The starting design is a nanobody set against a largely helical surface of a bacteriocin immunity protein from Thermoprotei. All structures here are computed, and each outcome reflects a prediction about the interface, not a measured affinity.

Target sequence: MNSLEKKKNEIIRLIDDSKQNGRKIAFYSDPLVVEILDKIYELWEKNNREGIPLDYASPDQIDVLYNLALKYSRVSDSEAWALYLRRTVYGTEKENESKNKKSRLRSFLRFI

Starting nanobody: EVQLVESGGGLVQAGGSLRLSCVASGITSFRYAMAWYRQPPGNERDWVATIVIDSTFYADSVKGRFTVSRDNAKNTLYLQMNSLEPEDTATYYCWDFKRRIWGQGTLVTVSS

The two are predicted to dock like this:
Amino acid sequence: MNSLEKKKNEIIRLIDDSKQNGRKIAFYSDPLVVEILDKIYELWEKNNREGIPLDYASPDQIDVLYNLALKYSRVSDSEAWALYLRRTVYGTEKENESKNKKSRLRSFLRFI
Amino acid sequence: EVQLVESGGGLVQAGGSLRLSCVASGITSFRYAMAWYRQPPGNERDWVATIVIDSTFYADSVKGRFTVSRDNAKNTLYLQMNSLEPEDTATYYCWDFKRRIWGQGTLVTVSS
């Protein structure tokens, strides 16, 4: 019995086995998830795809993924979709807003 | 640096089909999460489709007509657009979630 293995199974159950597409897309598009999964999928491929990608994550990376899976499991599907849509468009705009309010409108029209 | 280049746009009659491509240059891996967005003339950029690993997600307005896919060996993202409608007229952009960058766009015009 392994606490780390239980967390890996819960991530899979909460995200990959979910029928809520909003939860999936919101989790997978989270900047921390993108950073972690990109690295562990690369390692998994380099090791001839043995096991599952989560087997290549450190305990700290599993904890981050687990907490994020819980976060997205606790919101409605419509809220998860809203988070995703804001993250790809408005997230970039928010970063620019804090630095340049006058060009925010023009950047918004160009980045959207 | 990494650049995204969309292509395949053009003028097409309603009911027709087009296949868009988005080629990533200057990178060695492009496996993760990518999306298509579109910006109709004079409007905000709207989400169209997303591919994460092997999962695909579509906006309601294009579901059943559009298919996103990718070829990781060629670092290319595709959007197959069938049964095109005048409302699909827009500049189509691809988006890379890891690098948070847009391509230059490719114009699709659907005439009635």

Residues are numbered sequentially along each chain, without an antibody numbering scheme. In CDR1, R31 forms a salt bridge with target E45, and Y32 lies against target L37, D38 and Y41. In CDR2, V52 and I53 meet target Y28, while F57 covers target N21, K24, I25 and W81. In CDR3, F97 rests on target S29, Y84 and T88, and K98 pairs with target D38. Binder W47 and T50 both hydrogen-bond to target Y84.

Each variant is compared with the parent sequence, the best design up to that point.

## Variant 1: R100H

R100H, in CDR3, decreases predicted affinity. The arginine only grazes target R87, G91 and T92, and the shorter histidine makes no stable contact. Reach may matter even at this margin of the interface.

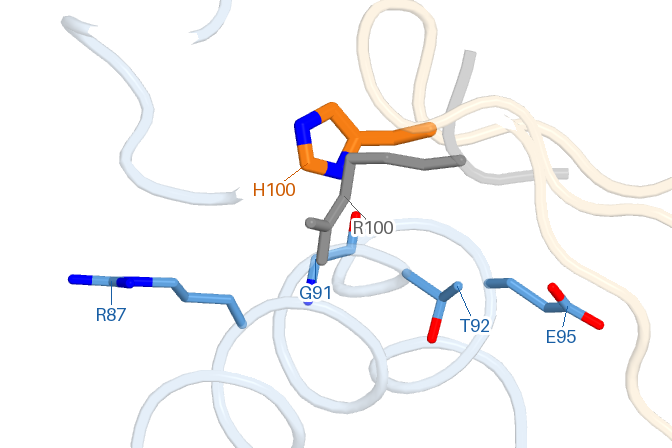
R100H near target R87, G91 and T92, with the old side chain in gray, the new one in orange and target residues in blue. The close-ups each come from a single predicted structure, whose polar contacts are dashed; the text goes by what most predictions agree on, which may be fewer bonds.

## Variant 2: R31K, I53N, F97W

With R31K, I53N and F97W, predicted affinity falls steeply. No reliable binding mode emerges. The mutations alter the salt bridge to target E45, put a polar amide against target Y28 and Y41, and enlarge the ring beside target Y84. Any of these could be responsible.

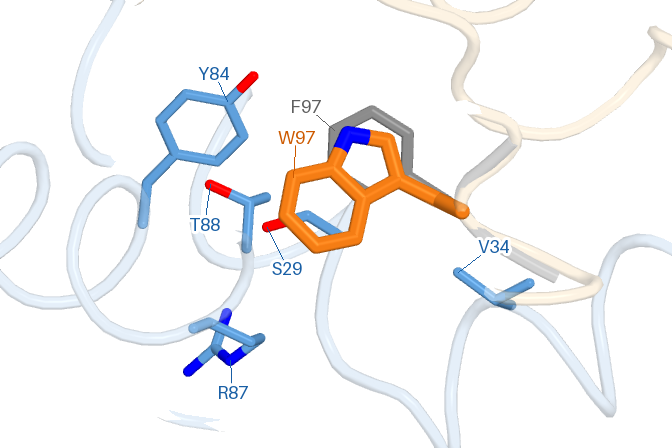
F97W, superimposed on the parent's pose, near target S29, Y84 and T88.

## Variant 3: F97I, R100L

F97I and R100L together bring a large decrease in predicted affinity. The model cannot place the nanobody with confidence. Both CDR3 side chains become aliphatic, removing the ring on target S29, Y84 and T88 and the charge at the interface edge, but their effects cannot be separated.

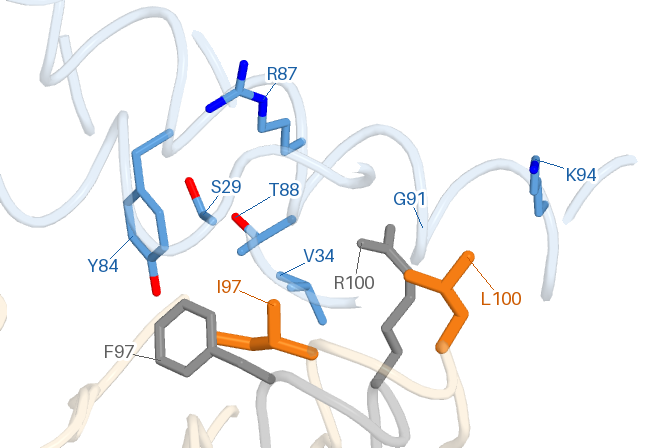
F97I and R100L near target S29, Y84, T88 and G91.

## Variant 4: V52T, F97L, K98I

Predicted affinity decreases sharply for V52T, F97L and K98I. The pose is again uncertain. Isoleucine cannot replace the lysine's salt bridge to target D38, a plausible cost, although the new hydroxyl near target Y28 or the lost ring at binder position 97 may contribute.

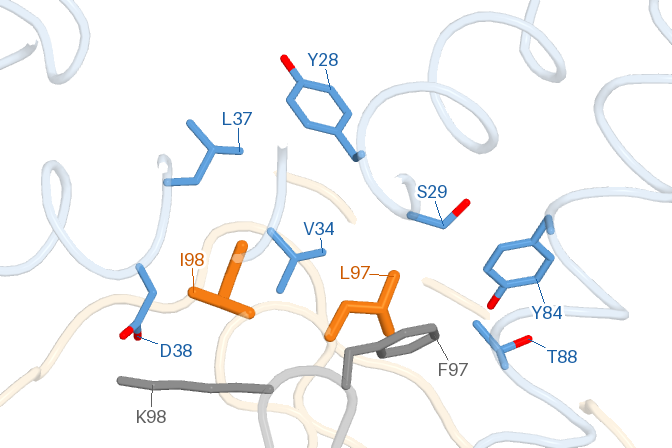
F97L and K98I near target S29, V34, D38 and T88.

## Variant 5: Y32W, V52I, F97G

Combining Y32W, V52I and F97G greatly lowers predicted affinity. There is no dependable complex to inspect. Larger residues could crowd the surface around target Y28 and L37, while glycine removes the side chain on target S29 and T88 and may loosen CDR3.

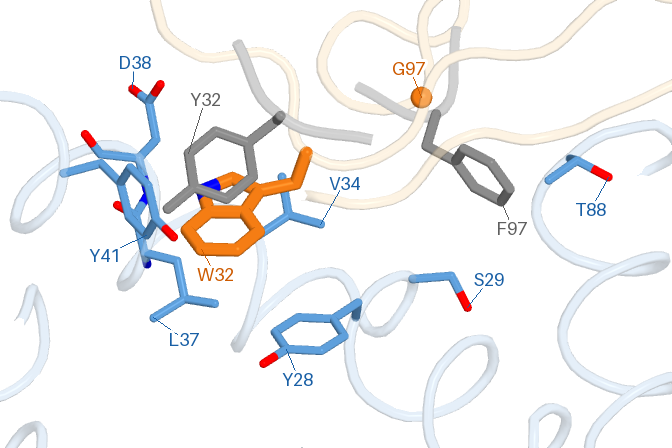
Y32W and F97G near target Y28, S29, L37 and T88.

## Variant 6: Y32F

Y32F alone decreases predicted affinity. The nanobody shifts, and the ring keeps target L37 but trades D38 and Y41 for Y28 and V34. Since only a hydroxyl is removed, that group probably helps to seat CDR1.

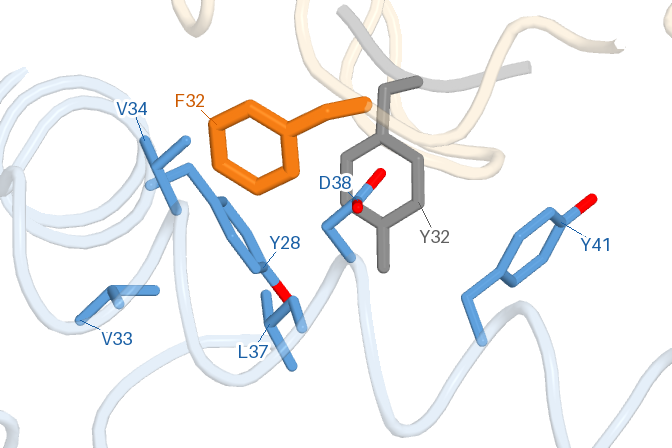
Y32F among target Y28, V34, L37, D38 and Y41.

## Variant 7: A33L, I53L, S55N

Predicted affinity increases with A33L, I53L and S55N. Binder L33 reaches target S29, where alanine made no lasting contact. Binder L53 retains target Y28 and Y41 and adds L37, and binder N55 gains packing and a hydrogen bond with target Y28. Binder F97 also exchanges target Y84 for V34 and R87.

Fuller coverage around target Y28 and S29 may explain the gain, though no single mutation can be credited. This variant becomes the parent sequence.

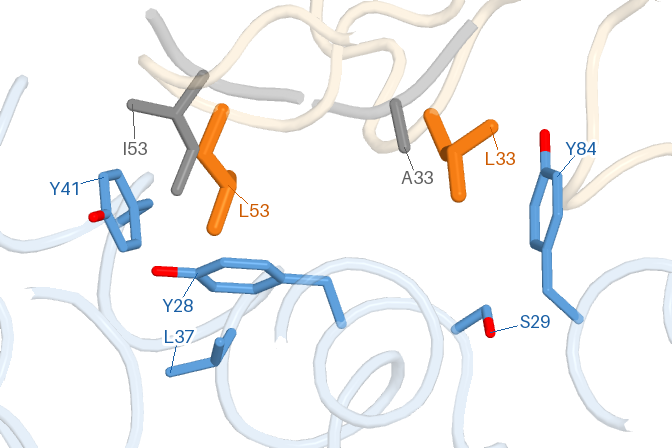
I53L and A33L near target Y28, S29, L37 and Y41.

## Variant 8: N55S, F97L

N55S with F97L leaves predicted affinity essentially unchanged. Serine gives up the contacts with target Y28, and leucine keeps only target S29, losing V34, R87 and T88. Neither the asparagine nor the aromatic ring seems indispensable in this background. The parent sequence is retained.

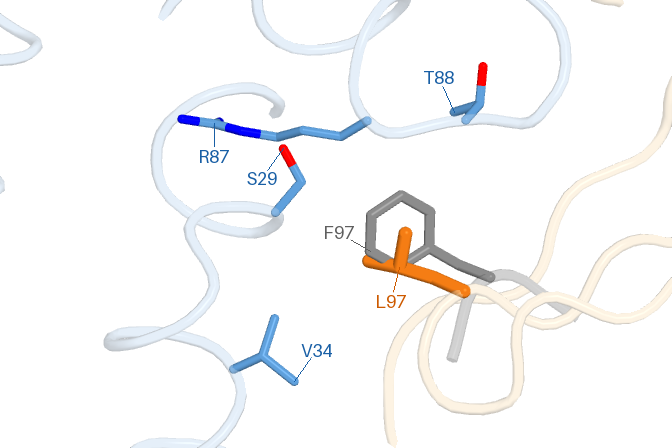
F97L near target S29, V34, R87 and T88.

## Variant 9: F57G

F57G causes a large decrease in predicted affinity. The CDR2 ring had covered target N21, K24 and I25, whereas glycine merely brushes target W81. The nanobody moves, and binder Y32 and W95 lose target D38 and T88, respectively. The ring appears to be an anchor, shielding the isoleucine and the hydrocarbon stem of the lysine.

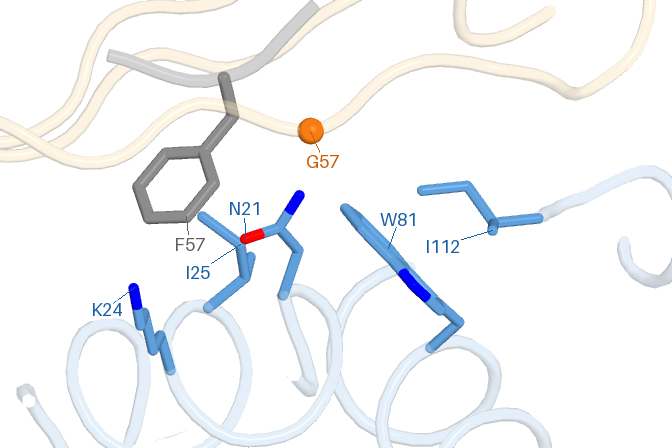
F57G near target N21, K24, I25 and W81.

## Variant 10: Y32I

Predicted affinity decreases with Y32I. In the current parent sequence, the tyrosine hydrogen-bonds to the backbone of target Y28 and lies against Y28, V34, L37 and D38. Isoleucine touches target L37, D38 and Y41 but cannot form that bond. Together with Y32F, this suggests that hydrophobic bulk alone is insufficient here.

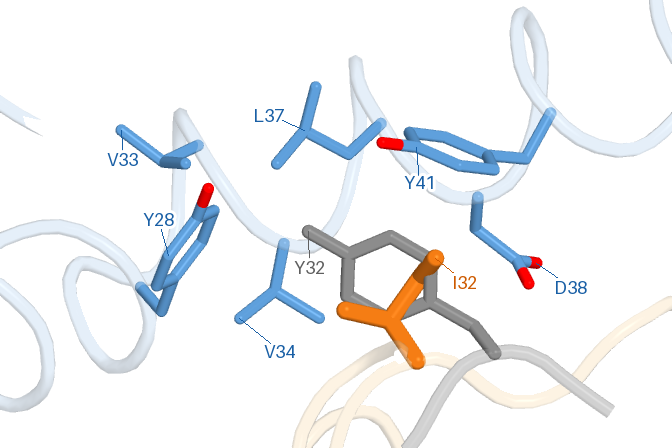
Y32I among target Y28, V34, L37, D38 and Y41.

## Variant 11: L53M

The single mutation L53M increases predicted affinity. Methionine preserves the contacts with target Y28, L37 and Y41 and extends to target P53. Binder F30 also settles against target E42, E45 and K46. A longer, flexible, nonpolar chain probably follows this hydrophobic surface more closely. M53 is carried forward.

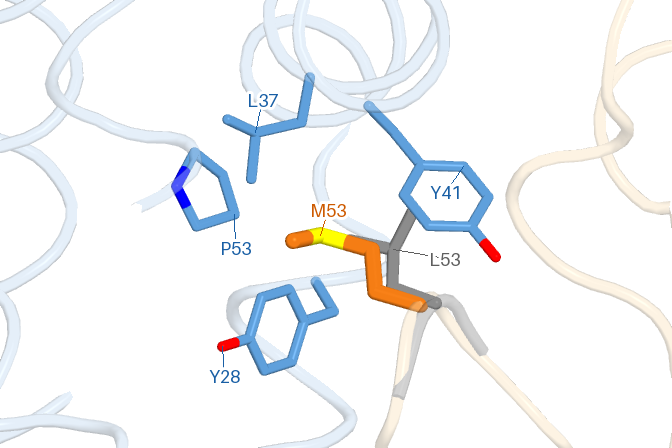
L53M near target Y28, L37, Y41 and P53.

## Variant 12: F97H

F97H makes no appreciable difference to predicted affinity. Histidine retains target S29 and R87 and adds a hydrogen bond to the S29 backbone, but releases V34 and T88. Elsewhere, binder Y37 gains target T88 while binder R70 loses target Y41. Gains and losses may cancel, and the parent sequence stands.

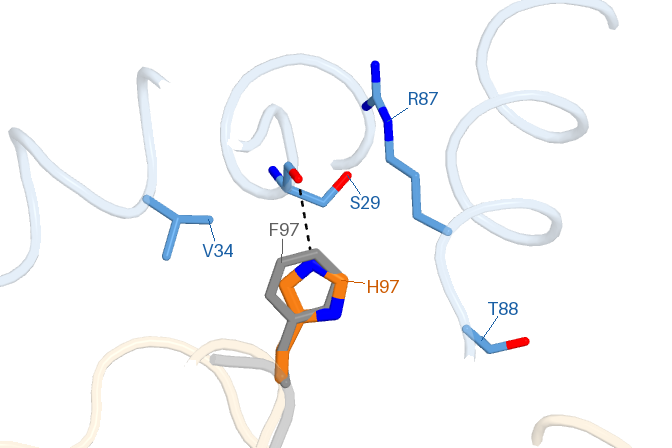
F97H near target S29, V34, R87 and T88.

## Variant 13: M53Y, D54Y, N55H

The CDR2 mutations M53Y, D54Y and N55H decrease predicted affinity. Binder Y53 keeps target Y41 but turns from Y28, L37 and P53 toward W44 and E45. Binder Y54 replaces a salt bridge to target R49 with a hydrogen bond and packing, and binder H55 bonds to target Y28. The new interactions apparently fail to repay the lost nonpolar fit and charge pair.

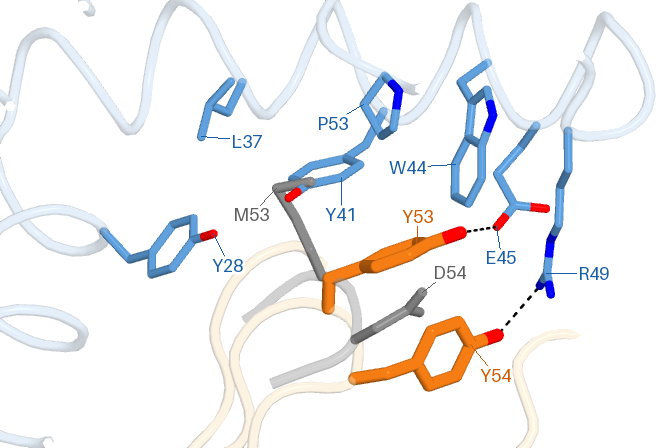
M53Y and D54Y near target Y28, Y41, W44, E45 and R49.

## Variant 14: F30N, F97H

Pairing F30N with F97H raises predicted affinity. Binder position 30 leaves target E42, E45 and K46 and rests on Y41, while binder H97 again bonds to the backbone of target S29. Because F97H alone is neutral in the same parent sequence, the gain points to F30N, by itself or in concert with histidine. Withdrawing a hydrophobic ring from a charged patch may help. Both mutations enter the parent sequence.

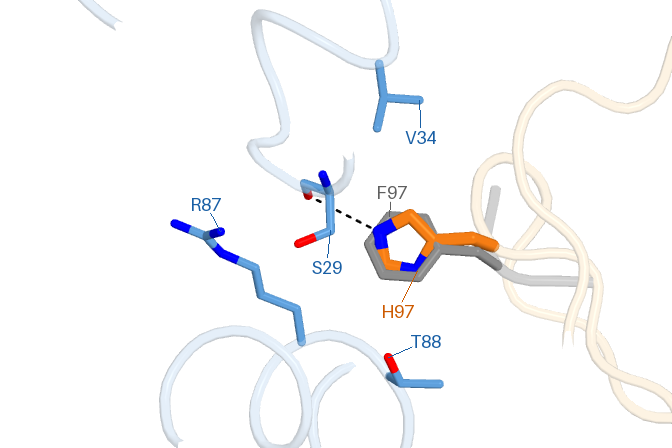
F97H beside target S29, V34, R87 and T88.

## Variant 15: N30Y, K98Y, R100N

Predicted affinity drops substantially with N30Y, K98Y and R100N. Binder Y30 and N100 find no stable partners, forfeiting the contact with target Y41 and a hydrogen bond to the backbone of target R87. Binder Y98 keeps target V34 but loses the D38 salt bridge. The pose changes and binder Y32 lets go of target Y28, suggesting that the lost contacts jointly held the loops in place.

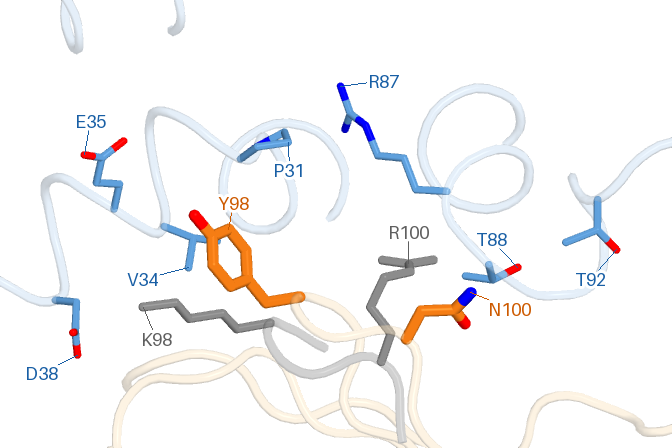
K98Y and R100N near target V34, D38, R87 and T88.

## Variant 16: N55K, K98R

N55K and K98R produce a large decrease in predicted affinity. Yet binder K55 gains a salt bridge to target D16, and binder R98 preserves the one to target D38. Arginine does lose target V34, and binder D54 comes close to the like-charged target E45, but the contacts do not readily explain so large a decrease.

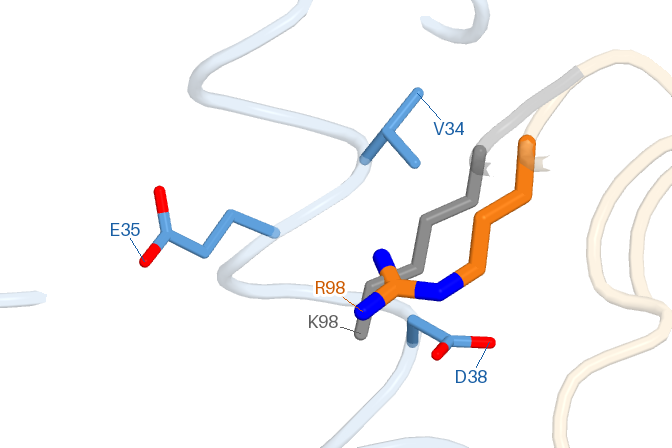
K98R near target V34, E35 and D38.

## Variant 17: Y32F, T50I, F57Y

With Y32F, T50I and F57Y, predicted affinity decreases greatly. Binder F32 loses the hydrogen bond to the backbone of target Y28, binder I50 loses that to target Y84, and binder Y57 no longer covers target K24. The nanobody shifts, breaking the salt bridge between its D54 and target R49. Y32F is unfavorable alone in the starting design, but the other mutations may add to the cost.

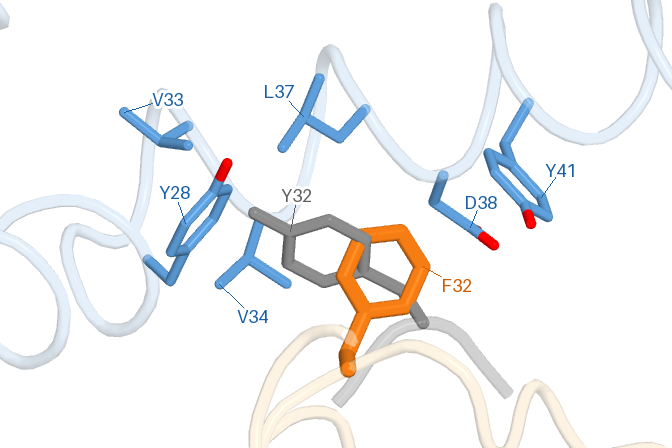
Y32F near target Y28, V34, L37 and D38.

## Variant 18: A35S, D54N, K98D

A35S, D54N and K98D sharply reduce predicted affinity. Binder position 35 still only skims target Y84, but the salt bridges to target R49 and D38 both disappear. Binder D98 makes no lasting contact, as might be expected of an acid placed near another acid. The two charge changes are the likeliest causes.

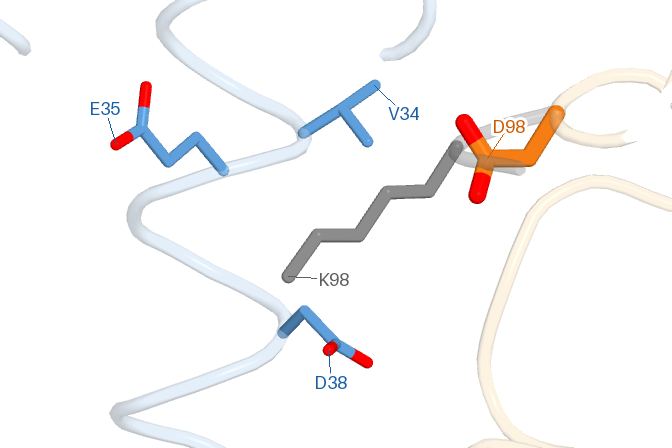
K98D near target V34, E35 and D38.

## The resulting design

Variant 14 is the best design overall, with a confidently modelled interface and much higher predicted affinity than the start. It carries F30N, A33L, I53M, S55N and F97H.

Final nanobody: EVQLVESGGGLVQAGGSLRLSCVASGITSNRYLMAWYRQPPGNERDWVATIVMDNTFYADSVKGRFTVSRDNAKNTLYLQMNSLEPEDTATYYCWDHKRRIWGQGTLVTVSS

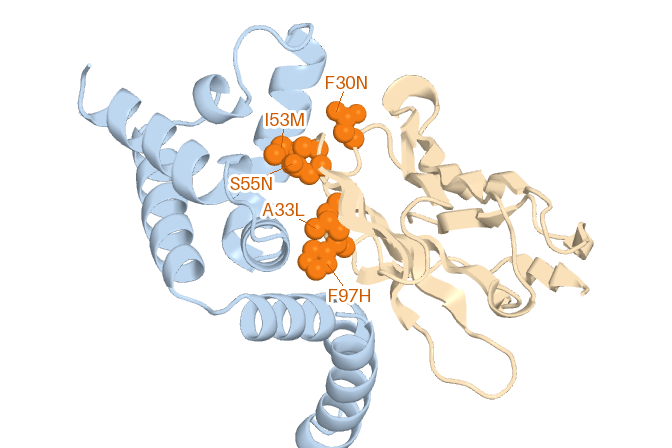
The final complex, with the target in pale blue, the nanobody in pale orange and side chains that differ from the start as orange spheres.

## What this target wants

The predictions favor close packing around target Y28, secured by well-placed polar groups. Single mutations give the clearest support: tyrosine at binder position 32 for its ring and hydroxyl, flexible nonpolar methionine at 53, phenylalanine at 57 over target K24 and I25, and arginine at 100 to reach target R87.

Combined mutations also favor, less directly, a small polar residue at binder position 30, leucine at 33, and threonine at 50 to bond with target Y84. Binder K98 and D54 complement target D38 and R49, and every variant that replaces either decreases predicted affinity. Binder position 97 is more permissive, accepting phenylalanine, histidine and, alongside N55S, leucine.

The modelled outcomes argue against stripping the side chain from binder position 57, removing the hydroxyl at 32, or placing an acid opposite target D38. They also caution against adding hydrogen bonds or salt bridges at the expense of existing packing.